# Reviewing nanobody substitutions against ClpS

This site on ClpS, the ATP-dependent Clp protease adaptor from Actinomycetota, posed a problem of mixed chemistry. A polar loop carrying a tryptophan lay beside hydrophobic helix residues, with histidines and charged side chains nearby. A binder had to cover nonpolar surface while giving the polar groups it buried something to bond with.

The target sequence, possibly a single domain of the protein, was: MAATKRGPARESAPATQRKNRTEPPYNVLLHNDWSNSMTRVVLVLRRVVPGMTFARATGIMLEAHTRGKSVVKSCHRELAELYEERLEAEGLTASVERA

The starting nanobody was: EVQLVESGGGLVQAGGSLRLFCAASGFTFSSSTMAWLRQAPGKRREWVALIYADGSTAYAKSVKDRFTISRDNAKNTVSLQMNSLKPEDTAIYFCAKNSGSFGQPENSWGQGTQVTVSS

All structures and binding outcomes here were predicted computationally rather than measured. Residues are numbered sequentially along each chain, without an antibody numbering scheme.

Initially, the binder's Ala35, Leu37, Leu50, Ala96, Asn98 and Trp109 surrounded target Trp34. Its CDR2 loop covered target His31, and Phe102 in CDR3 reached the target's helices. A script chose the substitutions, applying each trial to the best design so far.

## Tyrosine 52 to asparagine and alanine 58 to asparagine

In CDR2, Tyr52 hydrogen-bonded to target His31 and the Gly68 backbone and lay against Lys69, while binder Ala58 also touched target His31. Changing both to asparagine was predicted to be severely damaging. No reliable binding arrangement emerged. Asparagine probably lacked the reach and flat surface of tyrosine, although this trial could not apportion the loss.

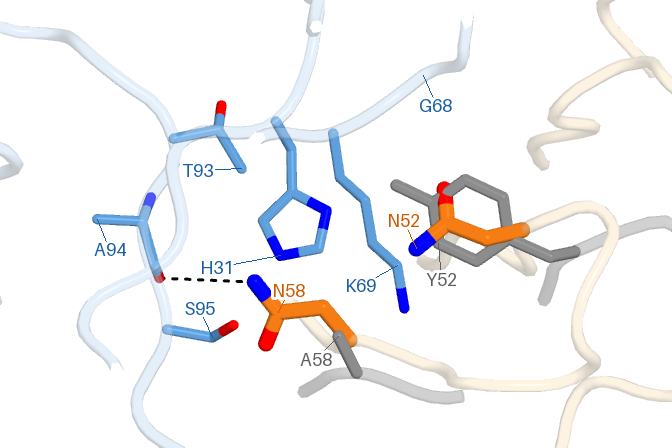
Tyrosine 52 and alanine 58 to asparagine near target His31, Gly68 and Lys69, with old side chains gray, new ones orange and target residues blue. Each close-up shows one of several predicted models, with close polar atoms joined by dashes; the text goes by what most predictions agree on, which may be fewer bonds.

## Glycine 100 to tyrosine

Gly100 in CDR3 hydrogen-bonded through its backbone to target Asn32. Tyrosine was predicted to diminish binding. The bond survived, but the ring found no partner, suggesting that it cost the loop some flexibility and returned nothing.

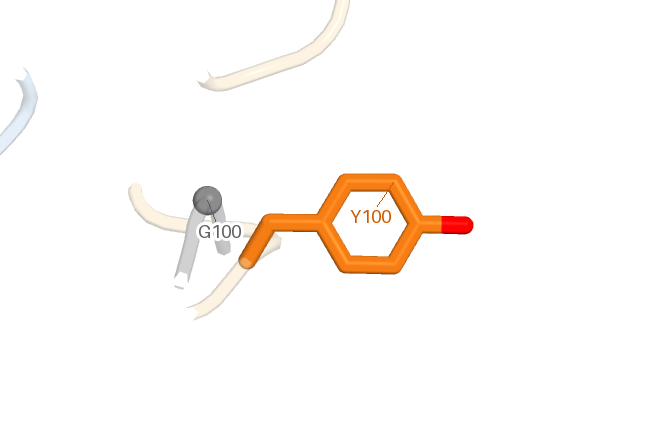
Glycine 100 to tyrosine, with no target residue near enough to show.

## Lysine 97 to isoleucine

Lys97 in CDR3 only grazed target Trp34. Isoleucine was predicted to be tolerated, leaving binding about the same, and was not kept. It made no persistent target contact, so neither side chain seemed to contribute much.

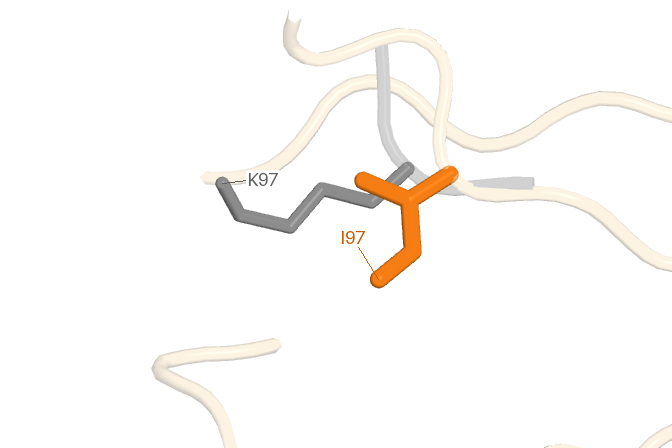
Lysine 97 to isoleucine, with no target residue in range.

## Phenylalanine 102 to methionine and glycine 103 to asparagine

Binder Phe102 sat in a pocket formed by target Asn32, Asp33, Asn36, Met38, Val41, Met61, Ala64 and His65. Its neighbor Gly103 shared a backbone hydrogen bond with target Asn36. Together, the substitutions were predicted to boost binding, and both were carried forward.

Met102 rested against target Thr66, outside the pocket, and Asn103 had no lasting contact. Binder Asn98 gained a hydrogen bond to target Asn32, while binder Gly100 lost its own. These contacts did not explain the improvement.

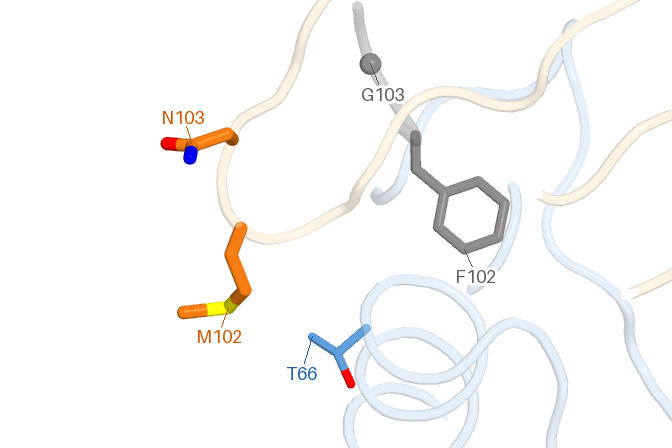
Phenylalanine 102 to methionine and glycine 103 to asparagine near target Thr66, with the old binder overlaid on the new pose.

## Serine 101 to tyrosine

Ser101 in CDR3 made a backbone hydrogen bond to target His65. Tyrosine was predicted to be advantageous and joined the best design so far.

Tyr101 filled the vacated pocket, hydrogen-bonded to the backbone of target His31, and bonded through its own backbone to target Asn32 and His65. Its ring plausibly suited the nonpolar walls while its hydroxyl satisfied a polar group. Among other changes, binder Ser56 gained a hydrogen bond to target Lys69.

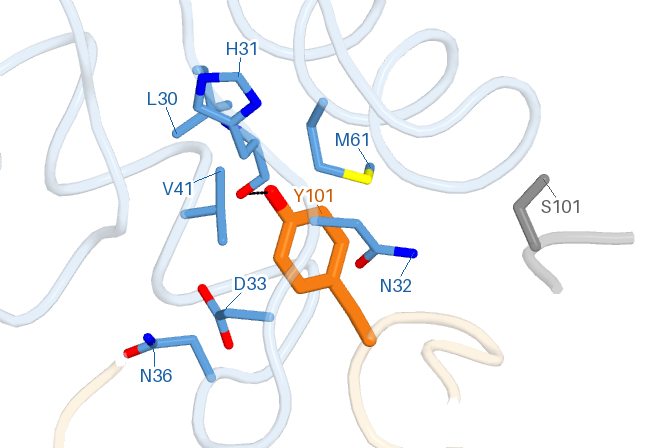
Serine 101 to tyrosine among target His31, Asn32, Asp33, Val41 and Met61, with the old binder overlaid on the new pose.

## Serine 99 to glycine

Ser99 in CDR3 made only marginal contact with target Asn32. A boost in binding was predicted for glycine, which was retained.

The backbones of binder Gly99 and Gly100 now bonded to target Asn32, and Gly100 also paired with the backbone of target Asp33. Binder Asn98 traded its contacts with target Asn32 for a backbone bond to target Trp34. Glycine probably let CDR3 bend closer to the polar loop.

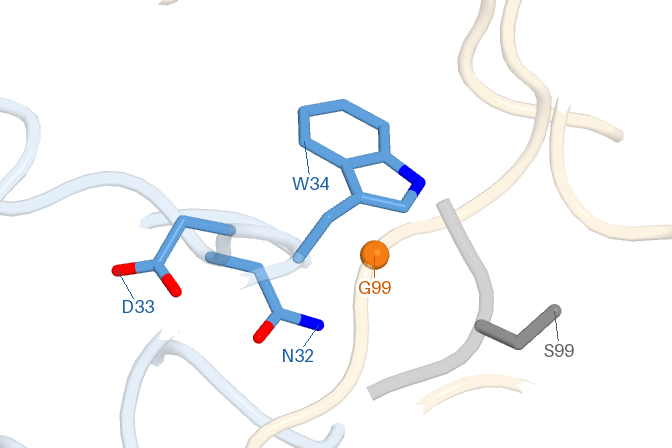
Serine 99 to glycine beside target Asn32, Asp33 and Trp34.

## Methionine 102 to phenylalanine

Binder Met102 by now only brushed target Asn36 and His65. Restoring phenylalanine was predicted to diminish binding, so methionine stayed. The ring lay against target Asn36 and Ser37, but backbone bonds from binder Gly100 to target Asn32 and from binder Tyr101 to target Met38 disappeared. A second rigid ring may have disturbed the loop's fit.

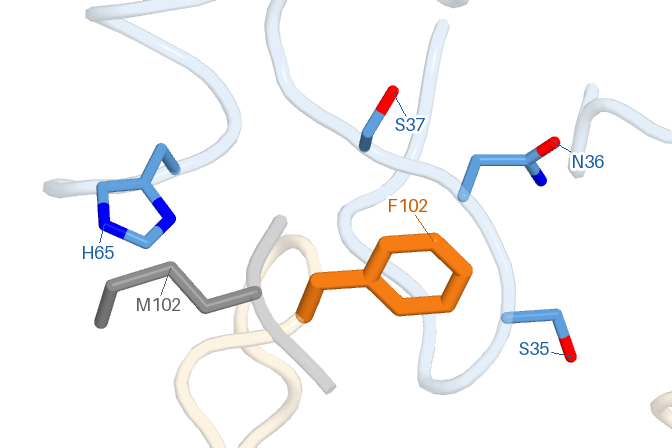
Methionine 102 to phenylalanine near target Ser35, Asn36, Ser37 and His65.

## Tyrosine 101 to serine

Binder Tyr101 occupied the pocket, with hydrogen bonds to target His31, Met38 and His65. Reverting it to serine was predicted to be highly damaging. Serine scarcely reached target Asn32 and His65, the binder shifted, and its residues 98 to 100 lost backbone bonds. The ring therefore appeared to anchor the adjoining loop.

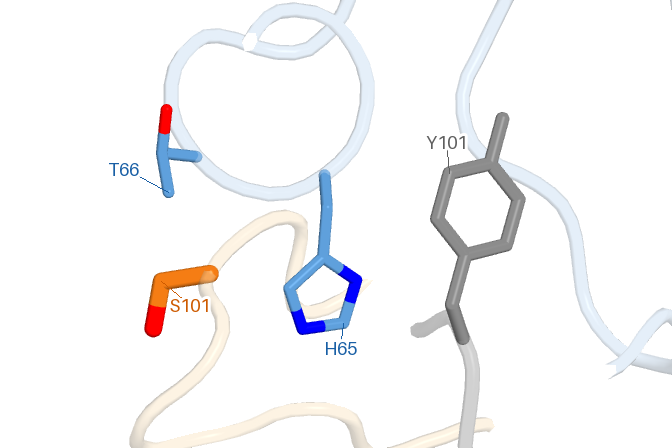
Tyrosine 101 to serine near target His65 and Thr66, with the old binder overlaid on the new pose.

## Tyrosine 101 to arginine

The same binder tyrosine contacted the target's nonpolar Met38, Val41, Met61 and Ala64. With arginine, predicted binding diminished sharply. Arg101 touched only target His65, the binder moved, and neighboring backbone bonds broke. Length alone seemed insufficient, probably because this pocket could not easily bury a charge.

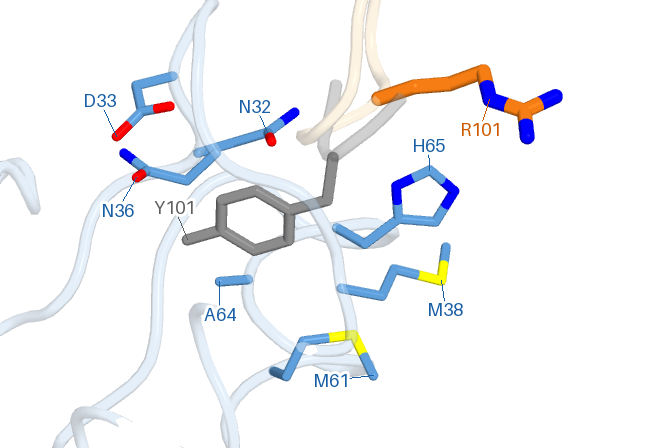
Tyrosine 101 to arginine among target Asn32, Asp33, Met38, Met61 and His65.

## Alanine 58 to asparagine and glycine 99 to arginine

Binder Ala58 lightly touched target His31 and Ser95, while the backbone of binder Gly99 bonded to target Asn32. The pair of substitutions was predicted to be severely damaging, and the binder could not be placed with confidence. Arginine may have obstructed the close approach of CDR3, but Asn58 was never tested alone and could have contributed.

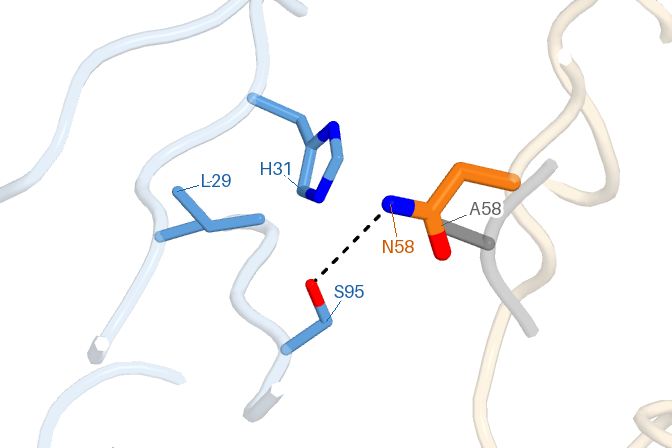
Alanine 58 to asparagine near target Leu29, His31 and Ser95.

## Alanine 96 to leucine and glycine 100 to glutamate

Binder Ala96 lay against target Trp34, and binder Gly100 made backbone bonds to target Asn32 and Asp33. This trial was predicted to diminish binding greatly and yielded no dependable complex. Leucine might have crowded the tryptophan, or glutamate might have stiffened the loop and repelled target Asp33; the effects could not be separated.

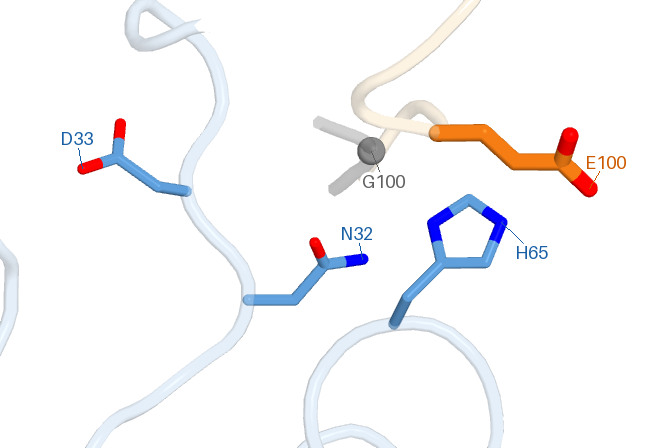
Glycine 100 to glutamate near target Asn32, Asp33 and His65.

## Asparagine 103 to glycine

Asn103 in CDR3 had no consistent target partner. Glycine was predicted to be tolerated, with essentially no change, and asparagine stayed. Gly103 also lacked a partner, although binder Tyr101 gained contact with target Ser37. Position 103 seemed to matter little in this arrangement.

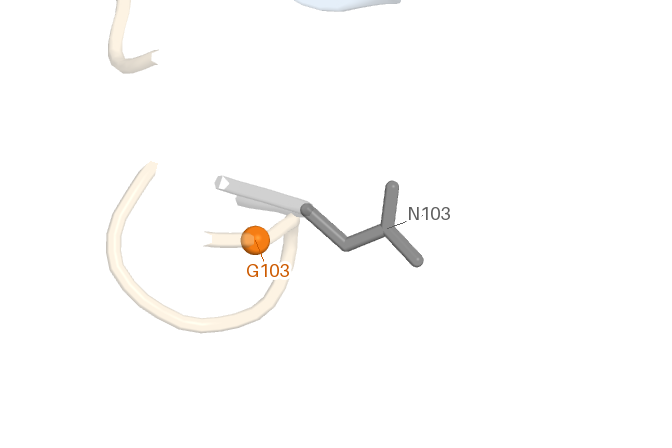
Asparagine 103 to glycine, with no target residue close enough to appear.

## Tyrosine 52 to alanine

Binder Tyr52 still covered target His31, Gly68 and Lys69, hydrogen-bonding to the first two. Truncation to alanine was predicted to be highly damaging, leaving the binding arrangement uncertain. This single substitution implicated the tyrosine as another anchor, consistent with the earlier paired asparagine trial.

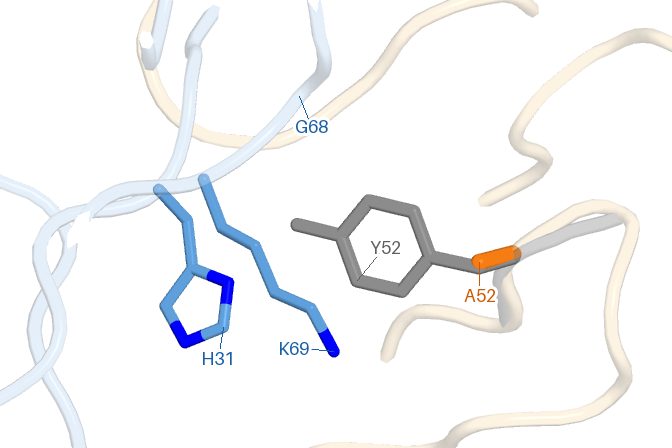
Tyrosine 52 to alanine near target His31, Gly68 and Lys69, with the variant overlaid on the earlier pose.

## Glycine 99 to valine and tyrosine 101 to threonine

Binder Gly99 bonded to target Asn32, and binder Tyr101 filled the pocket. Replacing both was predicted to diminish binding steeply. Val99 and Thr101 only skimmed the polar loop, and backbone bonds to target Asp33 and Trp34 were lost. Removing the ring could have sufficed, as it had with serine, though branched valine may also have constrained CDR3.

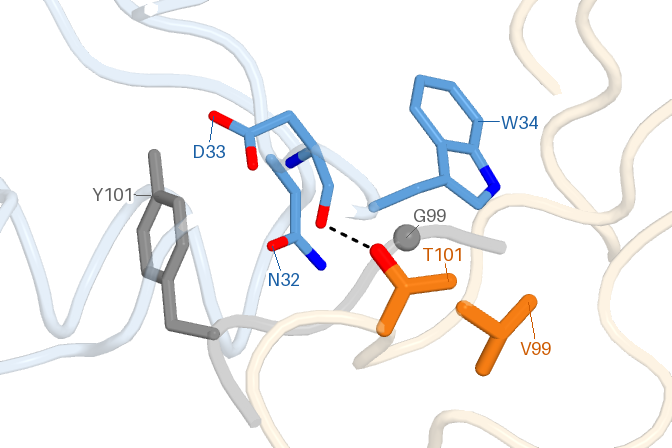
Glycine 99 to valine and tyrosine 101 to threonine near target Asn32, Asp33 and Trp34, with the old binder overlaid on the new pose.

## Tyrosine 101 to glutamate

Binder Tyr101 bridged the target's polar loop and helices. Glutamate was predicted to be severely damaging, and no trustworthy placement resulted. It probably failed to replace the aromatic surface, and its charge would have been costly among nonpolar residues and near target Asp33.

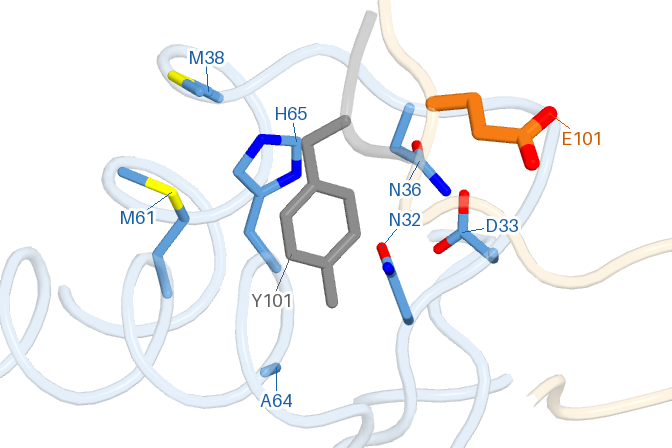
Tyrosine 101 to glutamate near target Asp33, Met38, Met61 and His65, with the variant overlaid on the earlier pose.

## Serine 56 to lysine

Ser56 in CDR2 hydrogen-bonded to target Lys69. Lysine was predicted to diminish binding greatly. It brought two positive charges together, and the likely repulsion seemed to spread across the interface: binder Trp47 lost its hold on target Glu88, and binder Leu50 lost contact with target Trp34.

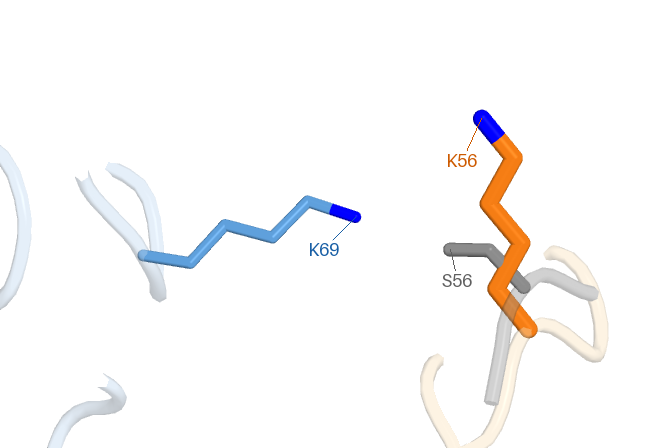
Serine 56 to lysine beside target Lys69.

## The resulting design and the target's preferences

The best design overall combined serine 99 to glycine, serine 101 to tyrosine, phenylalanine 102 to methionine and glycine 103 to asparagine. It was predicted to bind far better than the start, with a confidently modelled interface.

Its sequence was: EVQLVESGGGLVQAGGSLRLFCAASGFTFSSSTMAWLRQAPGKRREWVALIYADGSTAYAKSVKDRFTISRDNAKNTVSLQMNSLKPEDTAIYFCAKNGGYMNQPENSWGQGTQVTVSS

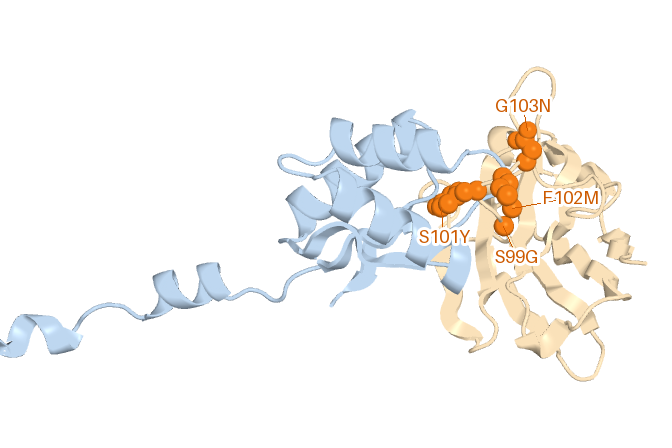
The whole final complex, with the target pale blue, the binder pale orange and side chains that differ from the start as orange spheres.

The predictions favored two tyrosine anchors on the binder, each offering a ring and a hydroxyl: Tyr101 in the pocket lined by target Met38, Val41 and Met61, and Tyr52 against target His31 and Gly68. They favored glycines at binder positions 99 and 100, whose backbones met the polar loop, and a small hydrogen-bonding residue at 56 opposite target Lys69. The largely hydrophobic cradle around target Trp34 and the bond from binder Trp47 to target Glu88 persisted, though neither was probed in isolation.

Binder positions 97 and 103 tolerated the alternatives tried. The predictions argued against small or charged residues at 101, removing the ring at 52, bulk at 99 or 100, phenylalanine at 102 beside Tyr101, and positive charge at 56.